The starting design was a nanobody of 124 residues, set against a WYL domain-containing protein from Bacillales. Both chains are numbered sequentially, not by an antibody scheme.

Target: MSPVNIEKYVGRKAEIIYQDSKGNFTKRRVSVYSVRDGQVRVLDWGKKSFRTLKEERILSALPFVGRTG

Starting design: QVQLQESGGGLVQAGDSLRLSCAASGRTFSTYVMGWFRQAPGKEREFVAGISSDGGITHYADFVKGRFTISRDNVKNTVYLQMNSLKPEDTAVYYCAADGGSRYSPGAEYSAYWGQGTQVTVSS

Structure prediction before any mutation:
Amino acid sequence: MSPVNIEKYVGRKAEIIYQDSKGNFTKRRVSVYSVRDGQVRVLDWGKKSFRTLKEERILSALPFVGRTG
Amino acid sequence: QVQLQESGGGLVQAGDSLRLSCAASGRTFSTYVMGWFRQAPGKEREFVAGISSDGGITHYADFVKGRFTISRDNVKNTVYLQMNSLKPEDTAVYYCAADGGSRYSPGAEYSAYWGQGTQVTVSS
């Protein structure tokens, strides 16, 4: 279980630190659509695409209130 | 897996309205987050609008400024983009996208499915 409560960001924007499968840390600006069964469905603003992320790989989350596009 | 087919693009005048449709084939449309992206010539693809699987959460890019509305019909497996007050700056290829927690990629995150795009051209 991730120590981050990403569920409070459903319907909101967040800046997260995400660890990919290669162990690299990436900072991502996302809009969170849902959290279910360990999966977090987001709009990733940097990648300009929807992504489904593993909740356990989200290492931090902060509110993001800036412009994204 | 899902296949997406956009329709409804065309040539219109500034100030006109246009409705885009994206028909999805596949068993689990109602589980998908759906959305629209666009790409103008010489520019990077950009997000336009997104809608949660049950329709309860929508999000729009700032440039939309209330002119576009995303909606979905989970019986017809279709997502819509109603575009009002169109401007020449809205000229682009519009792409439908879906993410339903599809198959794992080797990168440990799931990628979206994409349609082929429909051209919208707004003349001044």

The nanobody lay across the target's strands, using its framework as well as its binding loops (CDRs). Its Val33, Phe37, Phe47 and Ala97 surrounded target Phe50, while Ile57 and His59 in CDR2 rested against target Tyr33. CDR3 hydrogen-bonded to target Arg41 and Thr52. All structures and binding outcomes here are predictions, with no measurements behind them.

## Design 1: S52T

With S52T, the binder was predicted to bind less strongly. Its Ser52, in CDR2, had only grazed target Tyr33, and the threonine variant could not be placed reliably. The extra methyl group may have lacked room. The starting design remained the working design.

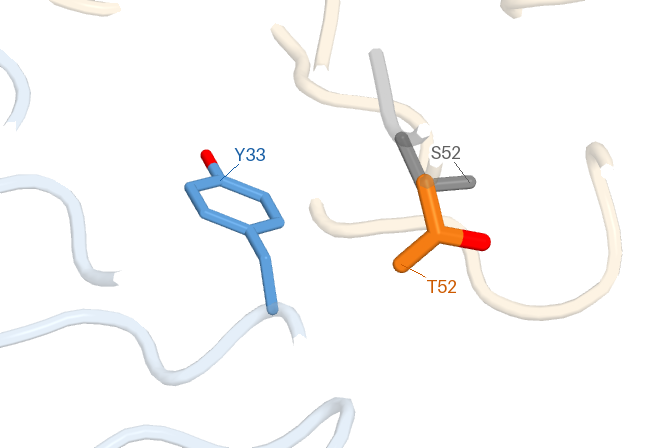
S52T beside target Tyr33, with the old side chain gray, the new one orange and target residues blue. Throughout, dashed lines are the polar contacts of just the one model drawn; some don't hold up in repeat predictions, and the text doesn't count them.

## Design 2: D99N+Y110D+A112N

D99N+Y110D+A112N was computed to favor binding. In CDR3, Asn99 kept the aspartate's hydrogen bonds to target Thr52 and lay against target Arg51 as well as Phe50. Asp110 traded the tyrosine's contacts with target Thr52 for a backbone hydrogen bond to Arg51, and Asn112 met target Phe50 more fully than alanine had. Binder Glu109 lost its salt bridge to target Arg28. No single replacement could be credited, and all three entered the working design.

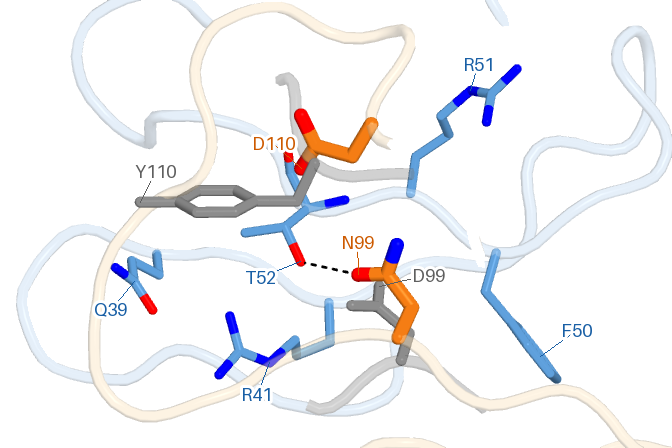
D99N and Y110D near target Arg41, Phe50, Arg51 and Thr52.

## Design 3: S102A

Mutant S102A roughly preserved predicted binding. Serine and alanine alike only brushed target Gln39, suggesting that this CDR3 hydroxyl contributed little. The working design kept Ser102.

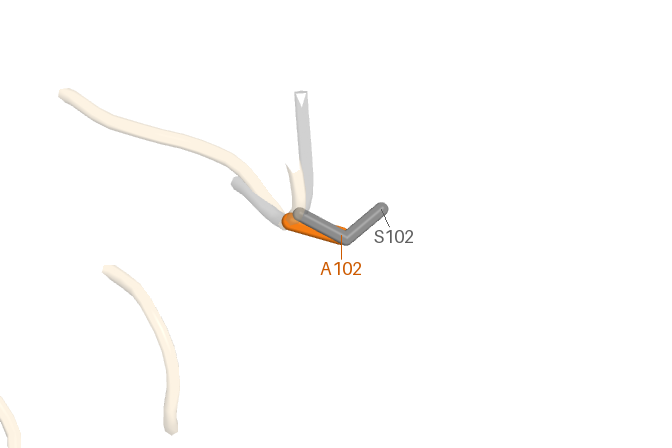
S102A, with no target residue close enough to draw.

## Design 4: I57L

The modelled outcome of I57L was a loss of affinity. Binder Ile57 had touched target Val10, Gly11 and Tyr33, whereas leucine missed Val10. Binder Ser52 also lost its packing against target Tyr33, and binder Thr31 its backbone hydrogen bond to target Arg41. Moving the side chain's branch outward may have unsettled the fit, and Ile57 stayed.

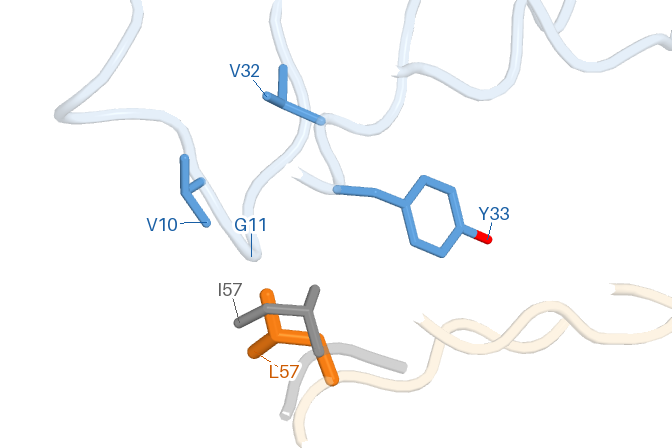
I57L beside target Val10, Gly11 and Tyr33.

## Design 5: S52D+G101D+A108S

Against the working design, S52D+G101D+A108S lost on predicted affinity. Binder Asp52 still lay against target Tyr33. In CDR3, Asp101 gave up the glycine's backbone hydrogen bond to target Arg41, although Asn99 gained one, and Ser108 lost the alanine's faint contact with target Thr52. These shifts did not identify a cause, and none of the replacements was kept.

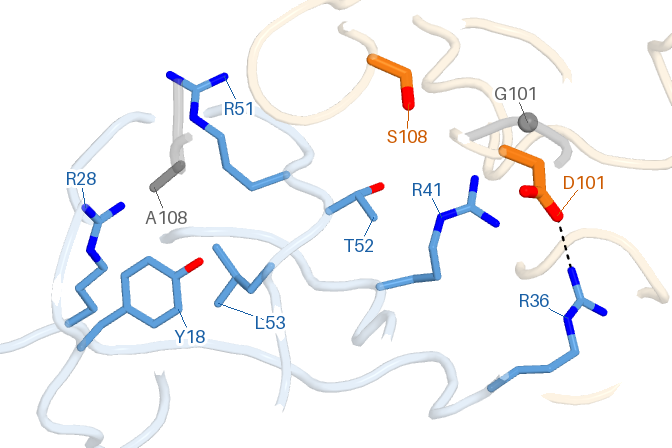
G101D and A108S near target Arg41, Arg51 and Thr52.

## Design 6: G50S+S102D+E109S

With G50S+S102D+E109S present, the binder's hold was expected to loosen greatly, and no dependable binding position emerged. Binder Gly50, in CDR2, had sat at the edge of target Tyr33 and Phe50, while Ser102 and Glu109 had lightly touched target Gln39 and Arg51, respectively. Crowding near the rings or the lost negative charge beside Arg51 could have contributed. All three were dropped.

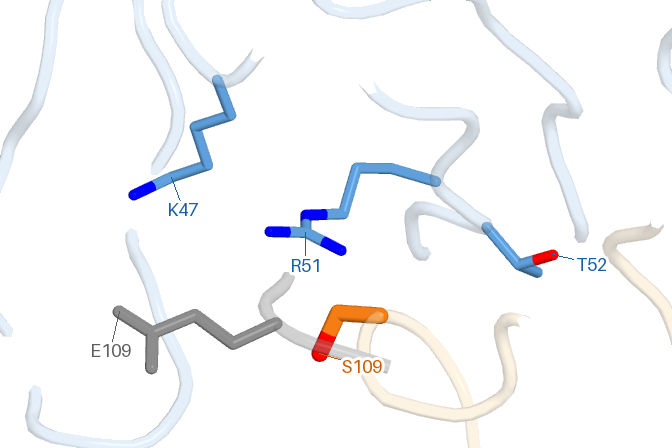
E109S laid onto the earlier design's pose, near target Lys47, Arg51 and Thr52.

## Design 7: G35Q+G50M+Y104W

After G35Q+G50M+Y104W, the nanobody was predicted to bind far less strongly, and its placement became uncertain. Both binder glycines had bordered target Phe50, and Tyr104 in CDR3 had leaned on target Lys54. Every replacement added bulk, so crowding was plausible, though its source was unresolved. The working design was unchanged.

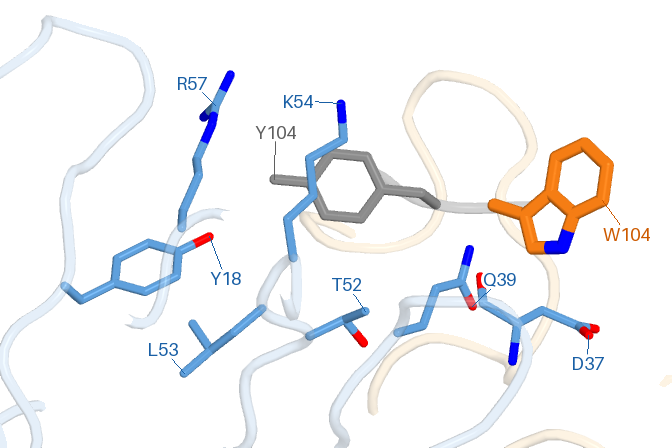
Y104W laid onto the earlier design's pose, near target Tyr18, Gln39 and Lys54.

## Design 8: G35S

G35S alone was computed to be highly unfavorable, leaving no trustworthy model of the complex. Binder Gly35, in CDR1, had made only slight contact with target Phe50. Since even serine was poorly tolerated, glycine's value probably lay in the space it left for that ring. Gly35 stayed.

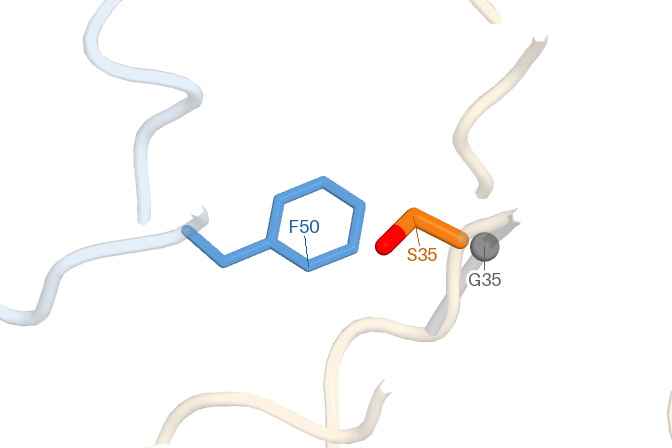
G35S laid onto the earlier design's pose, beside target Phe50.

## Design 9: G35I+I57M+A108D

Mutant G35I+I57M+A108D showed sharply diminished predicted binding and could not be positioned with confidence. It replaced the binder's glycine beside target Phe50, its isoleucine against target Val10, Gly11 and Tyr33, and its alanine near target Thr52. Given G35S, filling position 35 might have sufficed to cause this. Nothing was carried forward.

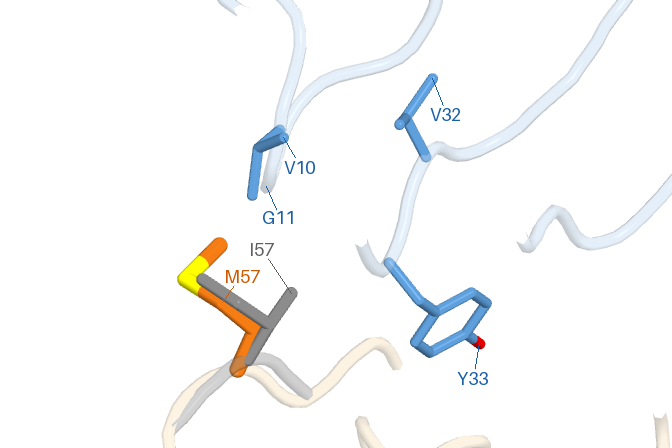
I57M laid onto the earlier design's pose, beside target Val10, Gly11 and Tyr33.

## Design 10: S105D

The predicted outcome of S105D was an improvement in binding. Neither side chain at this CDR3 position touched the target consistently, but binder Gly101 switched its backbone hydrogen bond from target Arg41 to Thr52. Direct contacts did not explain the gain; a shifted loop or attraction to the lysine- and arginine-rich target might have. Asp105 joined the working design.

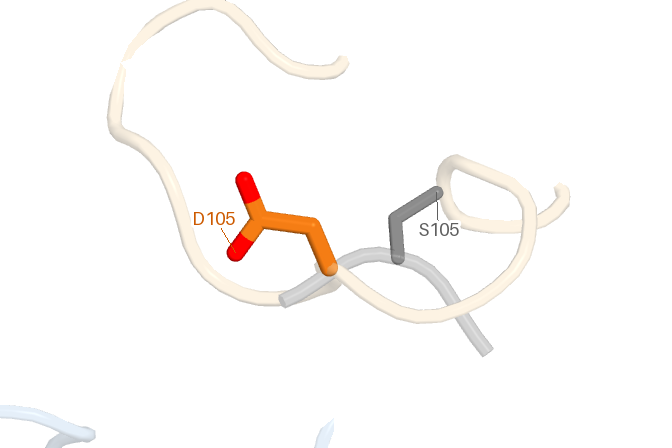
S105D, with no target residue near enough to show.

## Design 11: I57W

Compared with the working design, I57W lost heavily on computed affinity. Tryptophan still reached target Val10 and Gly11 but left Tyr33. Binder His59 lost its contact with target Arg12 and its hydrogen bond to the backbone of target Val32, and binder Thr31 lost its bond to target Arg41. The large ring probably displaced CDR2, and it was not kept.

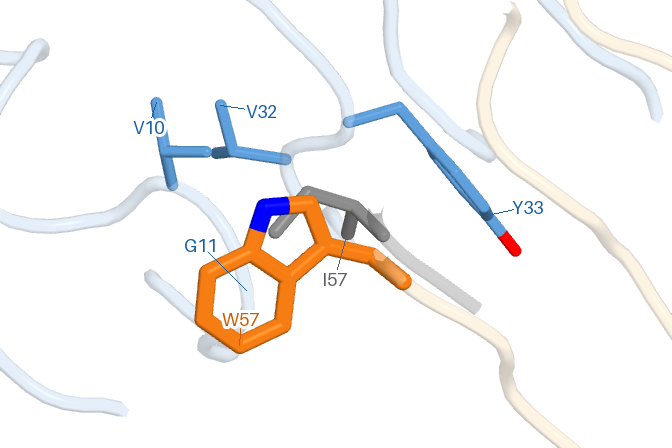
I57W beside target Val10, Gly11, Val32 and Tyr33.

## Design 12: I57V

With I57V in place, the binder's hold was predicted to tighten. Valine kept the contact with target Tyr33 while giving up Val10 and Gly11, so more contact was not necessarily better. Like isoleucine, and unlike leucine or tryptophan, valine branches next to the backbone, and this compact shape may have seated CDR2 more comfortably. The working design took Val57.

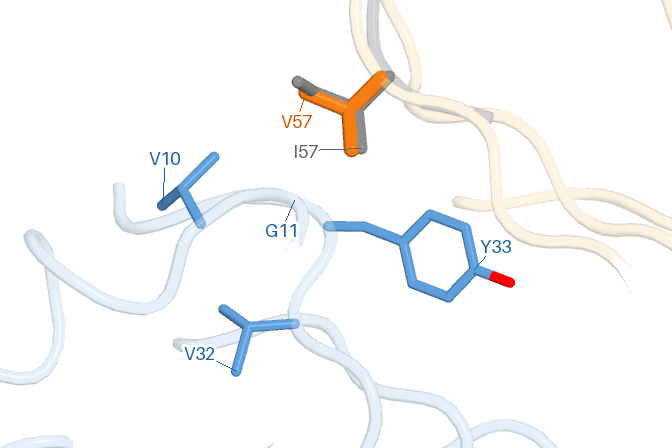
I57V beside target Val10, Gly11 and Tyr33.

## Design 13: V33T+G100S+N112G

Carrying V33T+G100S+N112G, the binder was expected to bind much less strongly. Its Thr33, in CDR1, kept the valine's contacts with target Tyr33 and Phe50 but lost Arg41. Ser100 gained a backbone hydrogen bond to target Arg41, while Gly112 no longer reached target Phe50 and Gly101 lost its bond to target Thr52. A thinner, more polar cover over the target's rings may have been costly. All three were discarded.

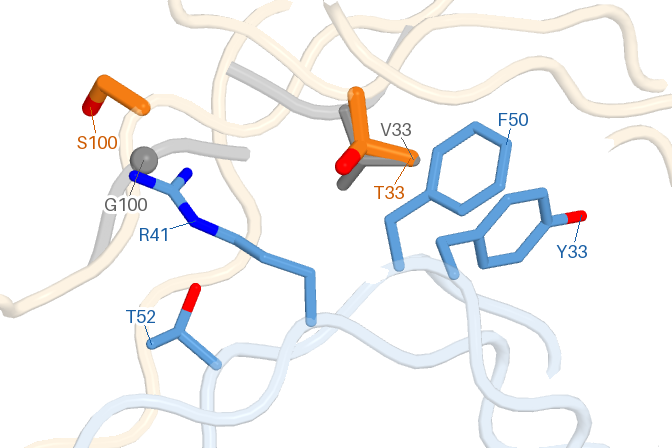
V33T and G100S near target Tyr33, Arg41, Phe50 and Thr52.

## Design 14: V57P+A97Y+N99Y

V57P+A97Y+N99Y was modelled as strongly unfavorable, with no reliable arrangement of the two chains. Binder Val57 had touched target Tyr33, and Ala97 and Asn99 had both lain against target Phe50. Two tyrosines could have overfilled that space, or proline could have distorted CDR2. None was retained.

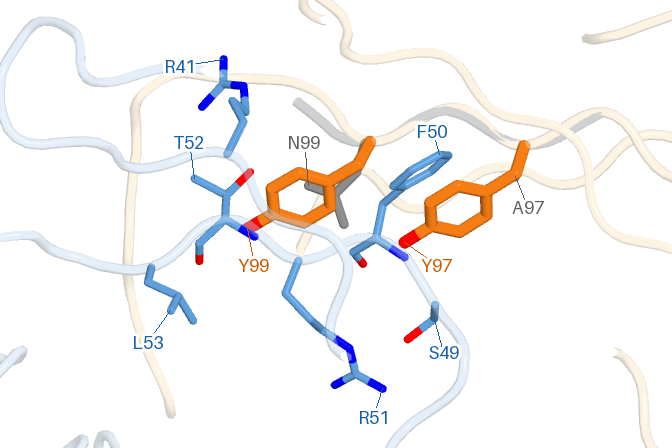
N99Y and A97Y laid onto the earlier design's pose, near target Phe50, Arg51 and Thr52.

## Design 15: N99Y

Mutant N99Y on its own greatly diminished predicted binding. Tyrosine still touched target Phe50 and Arg51 and hydrogen-bonded to Thr52, but lacked the asparagine's bond to the Phe50 backbone. Binder Phe37, Ser52 and Ala97 lost contact with target Ser49, Tyr33 and Phe50, respectively, suggesting that the ring pried the surfaces apart. Asn99 stayed.

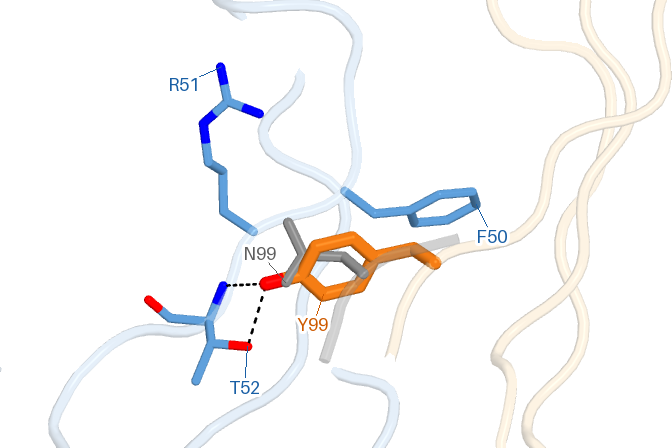
N99Y beside target Phe50, Arg51 and Thr52.

## Design 16: N99D

The computed outcome of restoring aspartate through N99D was essentially no change. Binder Asp99 kept the contact with target Phe50 and the hydrogen bond to Thr52. It lost the bond to the Phe50 backbone and the contact with Arg51, but its own backbone bonded to target Arg41. Size and polarity seemed to matter more here than charge. The working design kept Asn99.

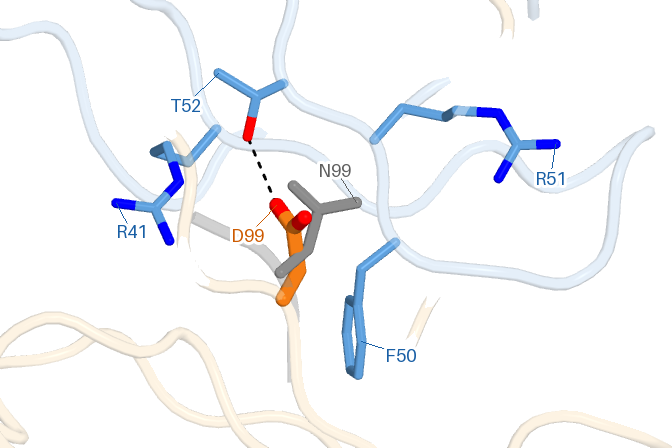
N99D beside target Arg41, Phe50, Arg51 and Thr52.

## Design 17: D105S

Against the working design, the D105S reversal lost on predicted affinity. By now binder Asp105 rested against target Ser21, whereas serine made no lasting contact. This agreed with design 10, and Asp105 stayed.

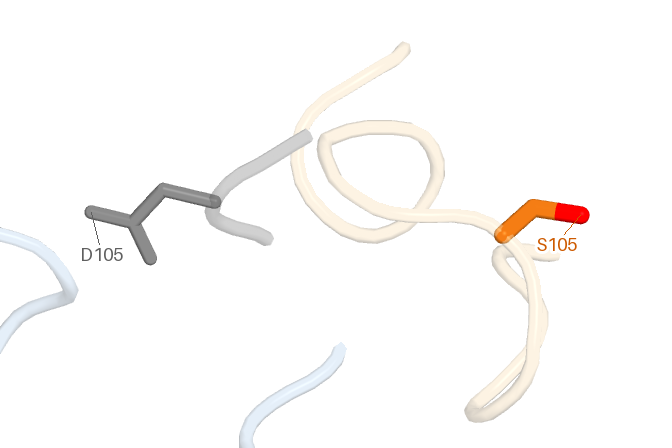
D105S with the old binder laid onto the new pose and no target residue close enough to draw.

## What the target wants

The best overall was design 12, carrying I57V+D99N+S105D+Y110D+A112N. It was predicted to bind far better than the start, through a confidently modelled interface.

Final design: QVQLQESGGGLVQAGDSLRLSCAASGRTFSTYVMGWFRQAPGKEREFVAGISSDGGVTHYADFVKGRFTISRDNVKNTVYLQMNSLKPEDTAVYYCAANGGSRYDPGAEDSNYWGQGTQVTVSS

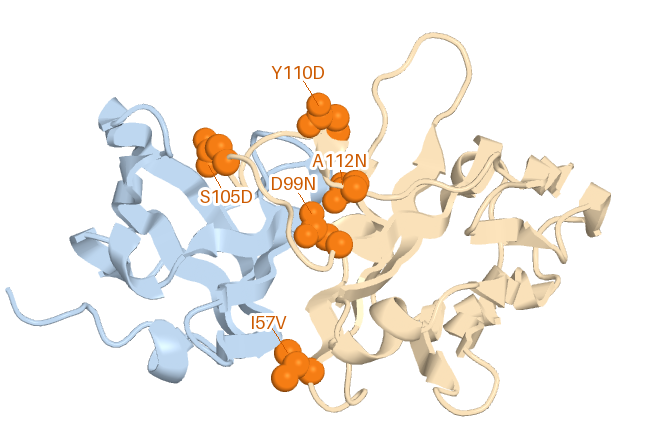
The final complex, with the target pale blue, the binder pale orange and side chains that differ from the start as orange spheres.

The predictions favored a close fit around target Phe50, supplied by binder Val33, Phe37, Phe47, Ala97, Asn99 and Asn112, with glycine at binder position 35 apparently leaving room. Target Tyr33 was met by binder Val33, Ser52, Val57 and His59, and compact valine was the preferred residue at 57. Binder position 99 suited a short polar side chain, asparagine or aspartate, that hydrogen-bonded to target Thr52, and 105 suited aspartate over serine. Binder Glu44 and Arg45 held target Lys48, though neither was varied.

The predictions argued against adding a side chain at binder position 35, and against threonine at 52, leucine or tryptophan at 57, and tyrosine at 99. Replacing binder Gly50 also looked risky, but was tried only in combination.